Changing side chains on a nanobody against a helix-turn-helix protein

Our target is a helix-turn-helix protein from Sphingobacteriaceae, or possibly one domain of it: MDNKPHATDVDTYLIEKVKELRTKKGISQAKLALALDVSVGYIGHVESPKDRTKYSLSMLPKLAAALECEYADLLPPI

Our starting binder is a nanobody, a single antibody variable domain: QVQLVESGGGLVQAGGSLRLSCAASGSDVSTGIMGWYRQAPGKQRELVAAIPDDGDTRYADSVKGRFTISRDNAKNTVYLQMNSLKPGDTAVYYCNLLIEEGGSLRYYWGQGTQVTVSS

The predicted pose of the binder on its target:
């Protein structure tokens, strides 16, 4: 049975993709927090699946820069 | 509901120029990130250029120095000036908008406009 959940929420996709890329590149929550000028606790809350904390639109350029990727790498494919 | 409408595509000889326009309606796009993506047959859609509200434009390496993105917030419109076109620029070009509405990110696409560059 092929079970493929759709990305139905841009915020959720962004959160999961950031965690995936930072982990793959060995970027700690603390290093990411420094790049975004936020607390490490903020990143921990964003990455917690039960927490409603999200990245803001204004953080997207900083996220792309910190992860050394393009905007498209963090956003749902069409 | 947000609508994005691209125009300005067409057939052009290599070395030529085209200017794409994308008009947005149904929301204030001034705080959003607008951009252009392209998709050639059998390939994944790729970012070409993006322009955030602060004007810190971003370009794919393959178009730097040839393409210029700009926006006119009074007209809710983003433009892509494409110079020195090459056959490899042939694709459907899509306008894109990322905005924050009611505390959530929303991602919108236009219908696409074909650009064909002949040798």
């Amino acid at each position: 049975m092929d079970n493929k959940p759709h990305a139905t929420d841009v915020d959720t996709y962004l959160i999961e993709k950031v965690k995936e890329l930072r982990t793959k590149k060995g970027i700690s929550q603390a290093k990411l927090a420094l790049a975004l000028d936020v607390s490490v606790g903020y990143i921990g809350h964003v990455e917690s699946p039960k927490d409603r904390t999200k990245y803001s639109l204004s953080m997207l350029p900083k996220l792309a820069a910190a992860l050394e990727c393009e905007y498209a790498d963090l956003l749902p494919p069409i | 509901q947000v609508q994005l409408v691209e125009s300005g595509g067409g057939l052009v000889q290599a070395g030529g120029s085209l200017r794409l326009s994308c008009a947005a309606s149904g929301s204030d796009v001034s705080t959003g990130i607008m951009g252009w993506y392209r998709q050639a047959p059998g390939k994944q859609r790729e970012l070409v250029a993006a322009i955030p509200d602060d004007g810190d434009t971003r370009y794919a390496d393959s178009v730097k120095g040839r393409f210029t993105i700009s926006r006119d917030n009074a007209k809710n419109t983003v433009y892509l000036q494409m110079n020195s076109l090459k056959p490899g620029d042939t694709a459907v070009y899509y306008c894109n908008l990322l905005i924050e509405e009611g505390g959530s990110l929303r991602y919108y696409w236009g219908q696409g406009t074909q650009v064909t560059v002949s040798s």

The site is largely hydrophobic. The target's helices contribute V10, D11, L14, L57, L60, P61, Y71 and A72, and its loops contribute K54 to S56 and L75 to I78. Numbering runs sequentially along each chain and follows no antibody scheme.

At the start, the binder's first two binding loops, CDR1 and CDR2, gather around target Y71. Its third loop, CDR3, covers the surface around V10, L57 and L75, while its framework reaches A72 and I78. Every structure and binding effect here is inferred by computation, and none has been measured. In each round, a script makes replacements in the best design so far, which we call the reference.

We begin with T31->A, which is likely a wash. This CDR1 threonine only grazes target L57, and alanine does the same. The threonine's hydroxyl and extra methyl group seem to contribute little at the edge of the site. The starting design remains the reference.

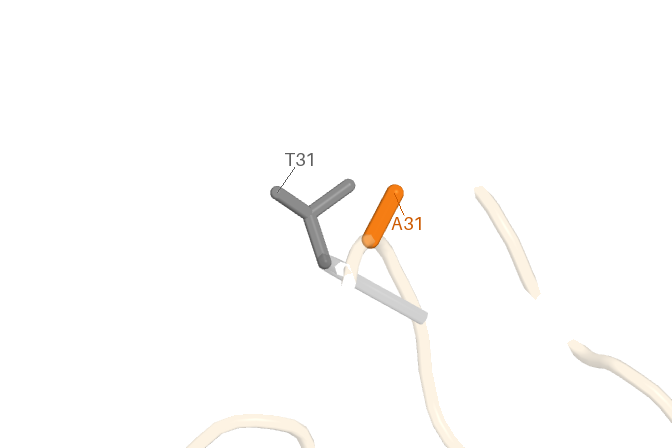
T31->A, with the old binder laid onto the new pose; old side chains are gray, new ones orange and target residues blue, though none is near enough to draw here. In every panel, a dashed line is a polar contact in that particular model; the discussion ignores those that don't recur across predictions.

Next comes R58->L + L98->T, and its predicted consequence for complex formation is a large loss. In the reference, R58 of CDR2 rests on target Y71, and L98 of CDR3 lies against target L57 and L75. The variant cannot be placed reliably on the target. Threonine is shorter and more polar than leucine, so it may suit those two leucines poorly, but this round cannot divide the blame. We keep neither replacement.

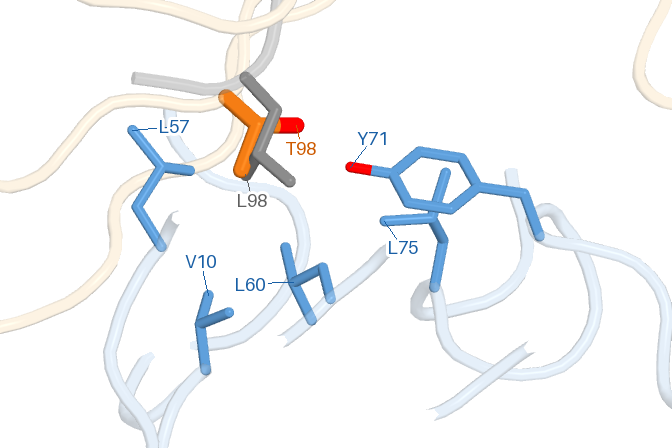
L98->T, with target V10, L57, L60, Y71 and L75.

In the P52->L + S104->R variant, recognition of the target is predicted to be better. In CDR2, the proline sits against target Y71, whereas the leucine only brushes P61. In CDR3, serine's hydrogen bond to target K54 gives way to an arginine near that lysine, positive beside positive. Binder L47 also picks up Y71 as R58 leaves it. Neither replacement looks helpful locally, so the contacts do not readily explain the gain. The pair enters the reference.

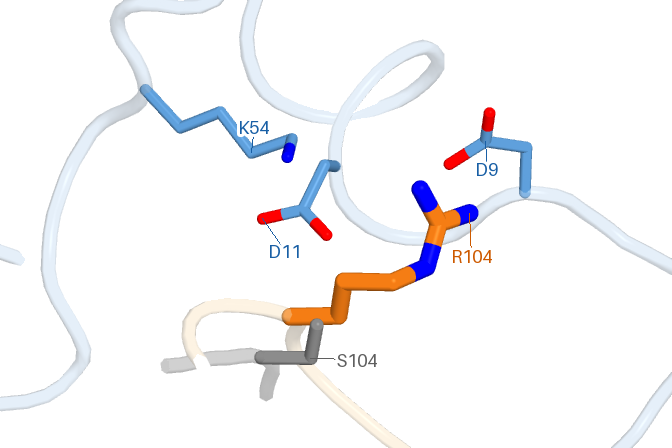
S104->R, with target D9, D11 and K54.

If we make L105->Q, binding is probably severely compromised. This CDR3 leucine nestles against target V10, D11 and L57, and its backbone hydrogen-bonds to D11. With glutamine, no dependable arrangement of the complex emerges. A reasonable inference is that a polar amide is a poor substitute for hydrocarbon between a valine and a leucine. L105 stays.

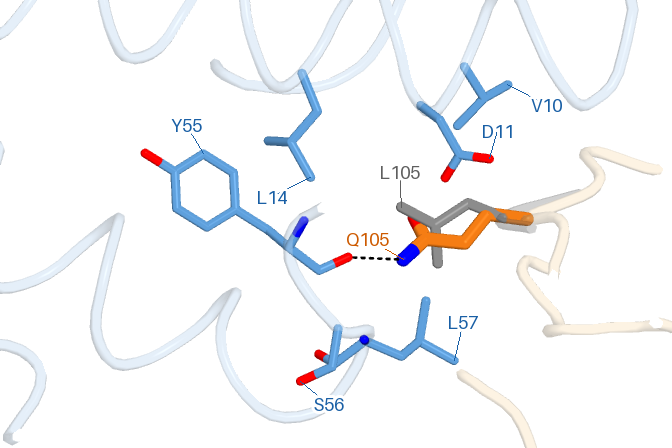
L105->Q, with target V10, D11, L14 and Y55 to L57.

G32->S likely makes no real difference. Glycine at this CDR1 position has only a glancing contact with target L57, and so does serine. There appears to be room for a small side chain, but nothing for its hydroxyl to gain. The reference keeps its glycine.

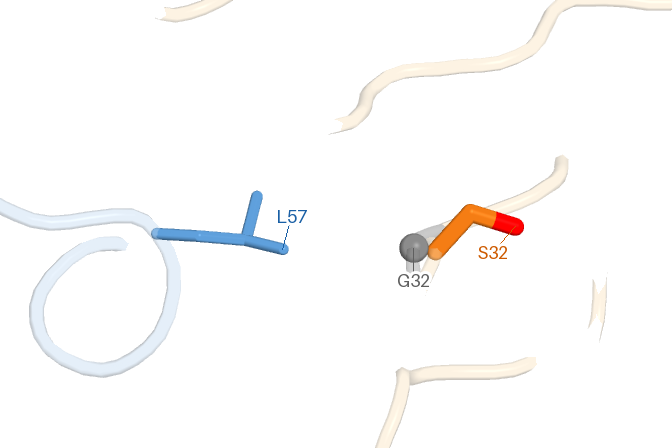
G32->S, beside target L57.

For E100->L, the computed effect on complex formation is a loss. The CDR3 glutamate lies against target S56 and hydrogen-bonds to the backbone of L57, while leucine finds no lasting contact. A carboxylate can accept a hydrogen bond from a backbone amide and a hydrocarbon side chain cannot, so even this greasy site seems to have a place for a polar group. We keep E100.

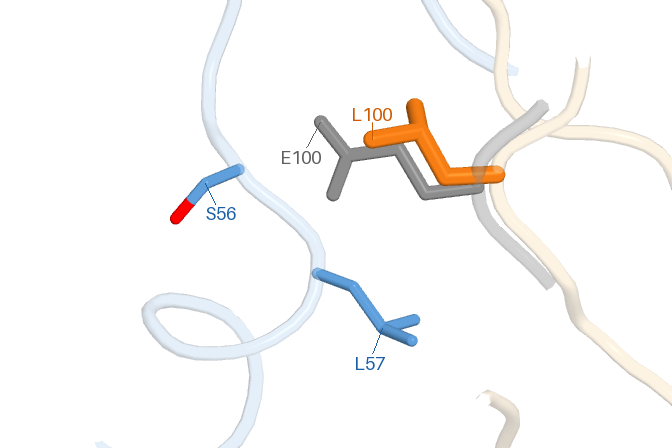
E100->L, with target S56 and L57.

With D54->N + Y107->Q, the binder is expected to recognize the target better. Position 54 in CDR2 has no persistent target contact in either form. In CDR3, tyrosine 107 lies across target V10, L75 and P76. Glutamine keeps the V10 contact, hydrogen-bonds to the backbone of P76, and pairs its own backbone with that of target T8, while binder L105 loses its packing against D11. The new hydrogen bonds are a tempting explanation, but removing a charge at 54 could matter too. Both replacements go forward.

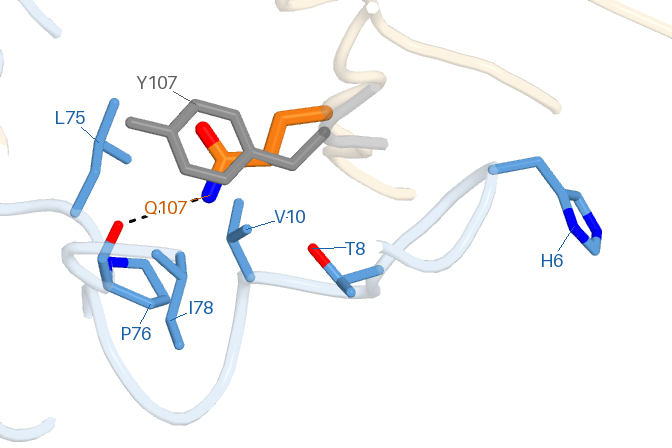
Y107->Q, with target H6, T8, V10, L75, P76 and I78.

Make D53->S, and binding probably improves. The CDR2 aspartate just skims target L57, and serine has no regular partner on the target. Elsewhere, binder L105 regains its packing against D11, and E100 loses its contact with S56. Removing a charge near a hydrophobic surface may lower the cost of shedding water, but the contacts offer no clear cause. This variant becomes the reference.

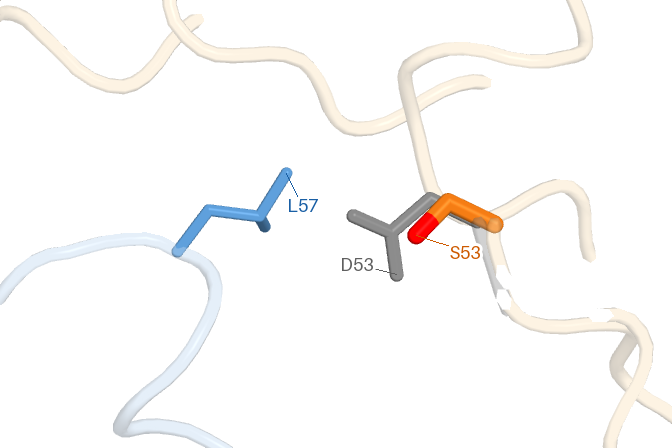
D53->S, beside target L57.

A50->M is likely a major setback. Alanine 50, in CDR2, sits directly against target Y71. Methionine touches that ring too, but binder I33 and L47 both lose their contact with it, while framework R45 gains one with target I78. The longer side chain seems to hold Y71 away from its other partners. We stay with alanine.

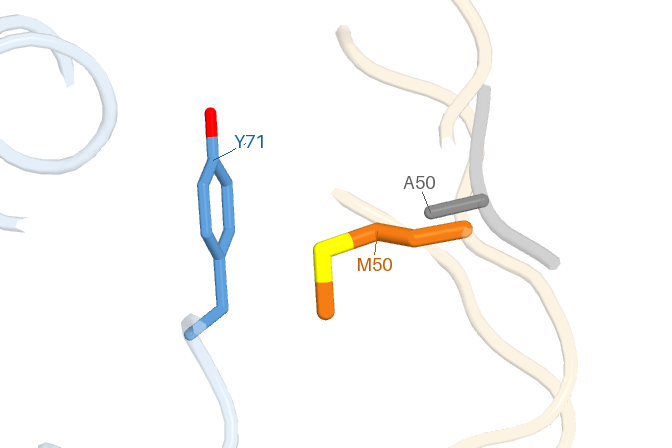
A50->M, beside target Y71.

Now take A50->L + L105->N, where the modelled result for complex formation is a heavy loss. Leucine 50 reaches target L75 as well as Y71. Asparagine 105 keeps the old leucine's contacts, touches K54, and adds hydrogen bonds to D11 and the backbone of Y55. Other contacts appear too, but binder I33 comes off target Y71, Y37 off A72, and L98 off L57. Added contacts need not make a better interface. Crowding at 50 and burial of an amide at 105 could each be costly, and we take neither forward.

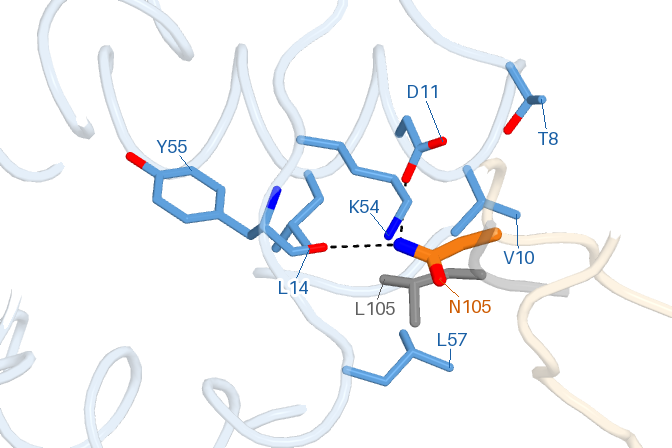
L105->N, with target T8, V10, D11, L14, K54, Y55 and L57.

In the L98->P variant, predicted recognition is far poorer. Where leucine rests against target L57 and L75, proline leaves us without a trustworthy bound structure. Proline has less reach, restricts the backbone and lacks an amide hydrogen, so it may both remove packing and distort the base of CDR3. This fits the earlier result with threonine here, though that variant carried a second change. L98 stays.

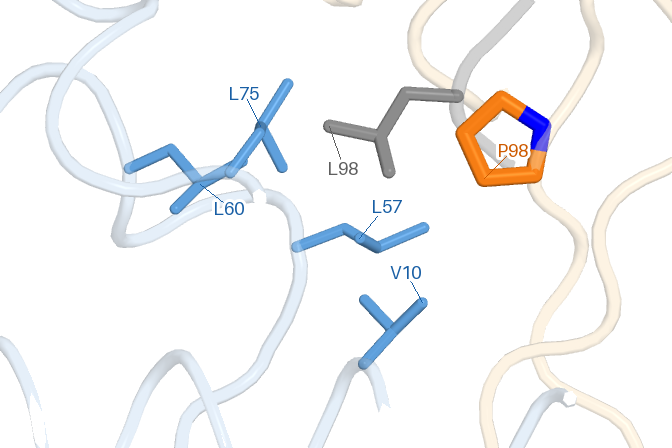
L98->P, with target V10, L57, L60 and L75.

If we make Q107->Y, restoring the starting residue, binding probably weakens. Tyrosine again covers target V10, L75 and P76, but glutamine's hydrogen bond to the P76 backbone is gone. Because N54 stays in place, this round isolates position 107 and supports glutamine on its own merits. This target loop appears to prefer a hydrogen-bonding partner to an aromatic ring. The reference keeps Q107.

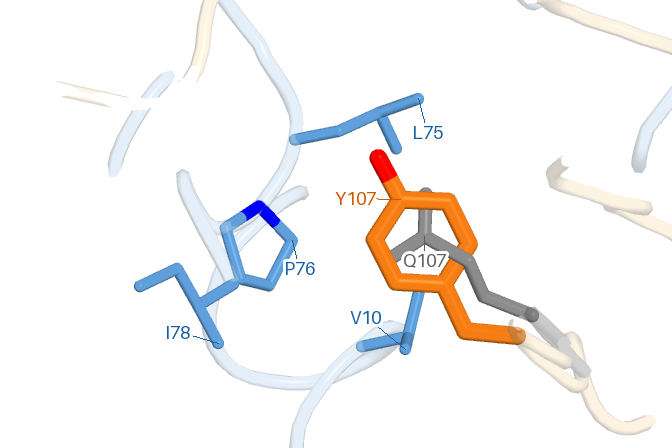
Q107->Y, with target V10, L75, P76 and I78.

E100->R is likely a setback. Glutamate touches target L57 and hydrogen-bonds to its backbone. Arginine instead forms a salt bridge with D11 and a hydrogen bond to the Y55 backbone, close to the positive charge of K54. Despite some new packing elsewhere, binder L105 stops packing against D11 and L57, and Q107 loses its bond to P76. Both replacements tried at 100 give up the L57 backbone bond, which suggests that it matters. We retain glutamate.

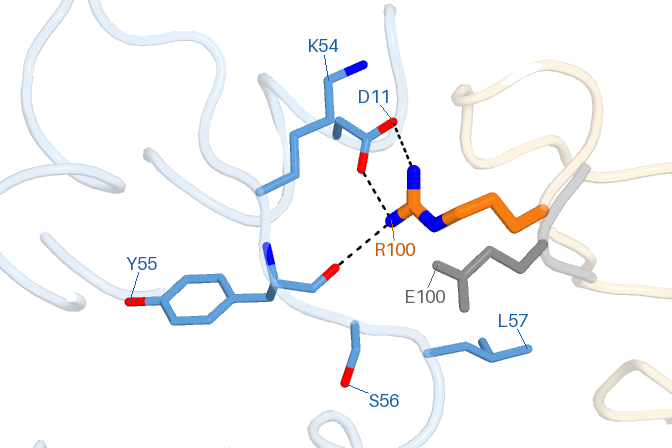
E100->R, with target D11 and K54 to L57.

For G32->S + L105->N, the predicted consequence is a loss in complex formation. Serine 32 lacks glycine's faint contact with target L57. Asparagine 105 hydrogen-bonds with V10, D11 and Y55, but lacks leucine's packing against V10. Binder E100 leaves L57 for a salt bridge with K54, while R106 and Q107 pick up target A7 and T8. Since G32->S alone looks neutral in an earlier reference, suspicion falls mainly on the asparagine. The reference is unchanged.

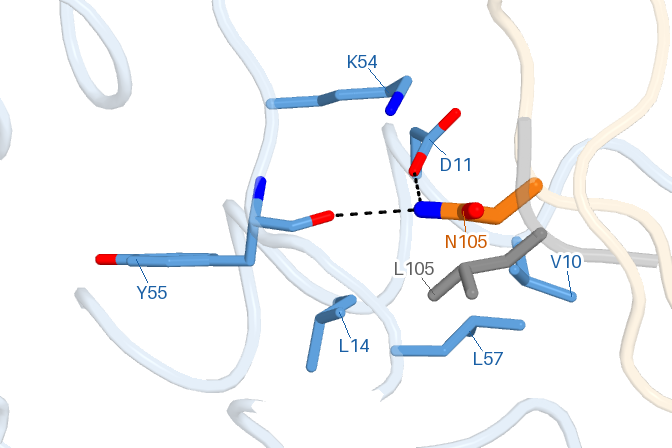
L105->N, with target V10, D11, L14, K54, Y55 and L57.

With G32->W, recognition is expected to be poorer. For all its size, tryptophan only grazes target L57, as glycine does. The contacts change over in CDR3: binder E100 meets S56, R104 meets D9, and L105 gains a backbone hydrogen bond with V10 while losing its packing against D11. The bulky ring may nudge the neighboring loop, though the cause is uncertain. Glycine stays.

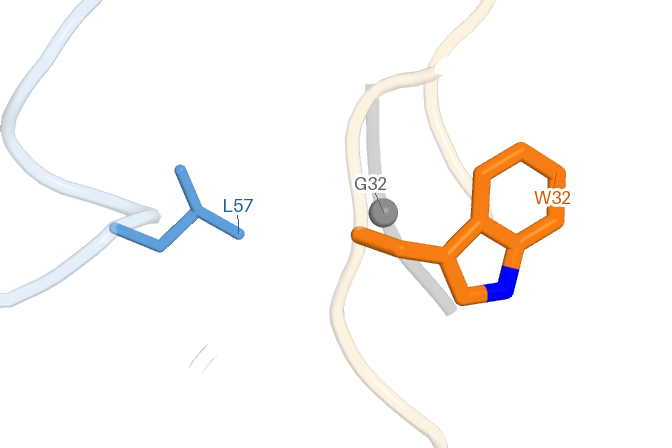
G32->W, beside target L57.

Make L98->P + E100->L, and binding is probably badly compromised. In the reference both residues hold target L57, one by hydrophobic packing that extends to L75, the other with a hydrogen bond to its backbone. The variant has no credible placement from which to read new contacts. Each replacement is unfavorable alone, and there is no sign that either rescues the other. We discard the pair.

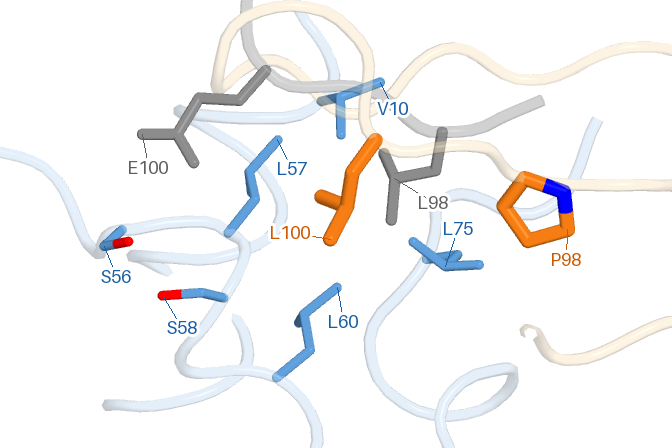
L98->P + E100->L, with target V10, S56, L57, S58, L60 and L75.

A50->Y is likely a large step backward. Like alanine, tyrosine contacts target Y71, but now the binder shifts on the target. Binder L98 comes onto Y71 as L47 leaves it, and Q107 loses its hydrogen bond to P76, among other changes. Methionine, tyrosine and, with a second replacement, leucine all point the same way: there seems to be room here only for something small. A50 remains.

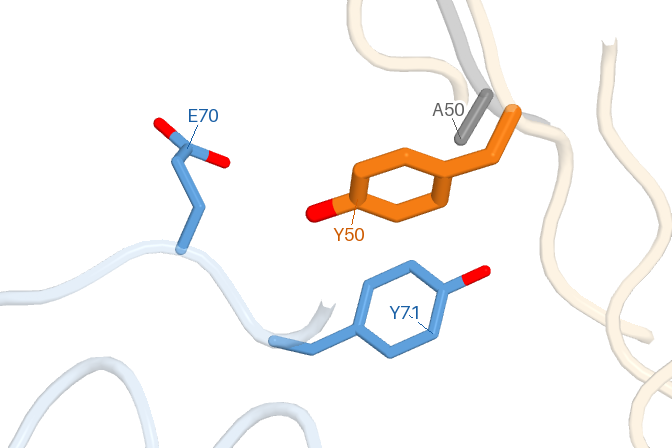
A50->Y, with target E70 and Y71.

For L52->Y + I99->R, the computed effect on complex formation is essentially nil. Leucine 52 hardly reaches target P61, whereas tyrosine settles against both P61 and Y71. Position 99 in CDR3 stays at the fringe of target L57 as either isoleucine or arginine. The added packing may be worth little, or the two replacements may offset each other. Neither is adopted.

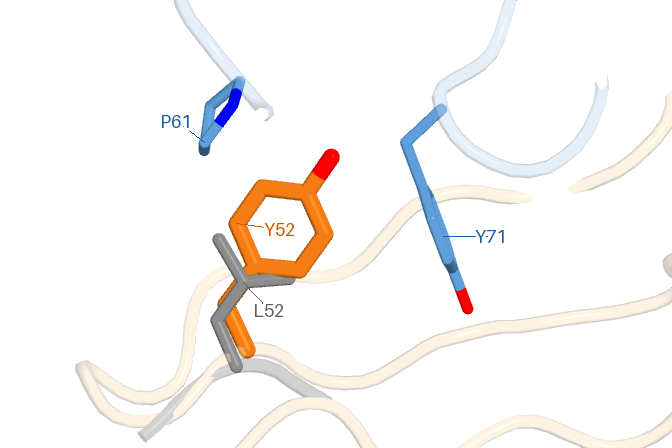
L52->Y, with target P61 and Y71.

The best design overall therefore carries P52->L + D53->S + D54->N + S104->R + Y107->Q. It is predicted to bind far better than the starting nanobody, and its interface is modelled with confidence.

Here is its sequence: QVQLVESGGGLVQAGGSLRLSCAASGSDVSTGIMGWYRQAPGKQRELVAAILSNGDTRYADSVKGRFTISRDNAKNTVYLQMNSLKPGDTAVYYCNLLIEEGGRLRQYWGQGTQVTVSS

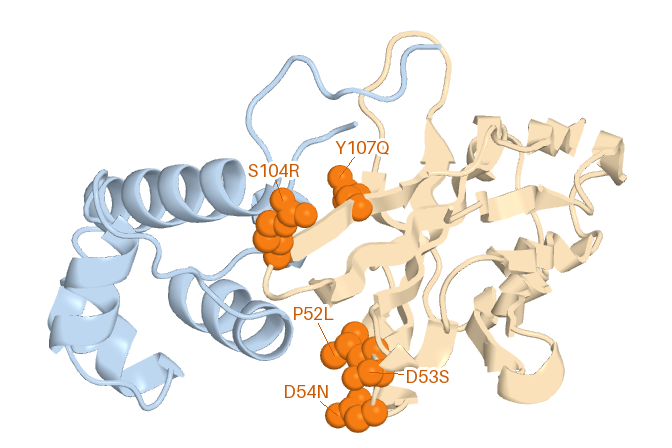
The whole final complex, with the target pale blue, the binder pale orange and the side chains that differ from the start as orange spheres.

So what does this target want from a binder? The predictions favor a hydrophobic center, with binder L98 against target L57 and L75, and L105 against V10, D11 and L57. Around target Y71 they favor a small alanine at 50, which appears to let I33 and L47 share the ring. Framework Y37 and W109 complete the surface at target A72 and I78.

They also favor polar side chains that reach the target's backbone: glutamate at 100 for L57, and glutamine at 107 for P76. At the margin, serine is preferred to aspartate at 53. Binder L52, N54 and R104 arrive only in paired replacements, so their individual worth is unknown.

The predictions argue against bulk at binder positions 50 and 32, proline at 98, polar amides at 105, and leucine or arginine at 100. On this surface, a new hydrogen bond or salt bridge is not expected to pay its way when it displaces the central packing or the bond to the backbone of target L57.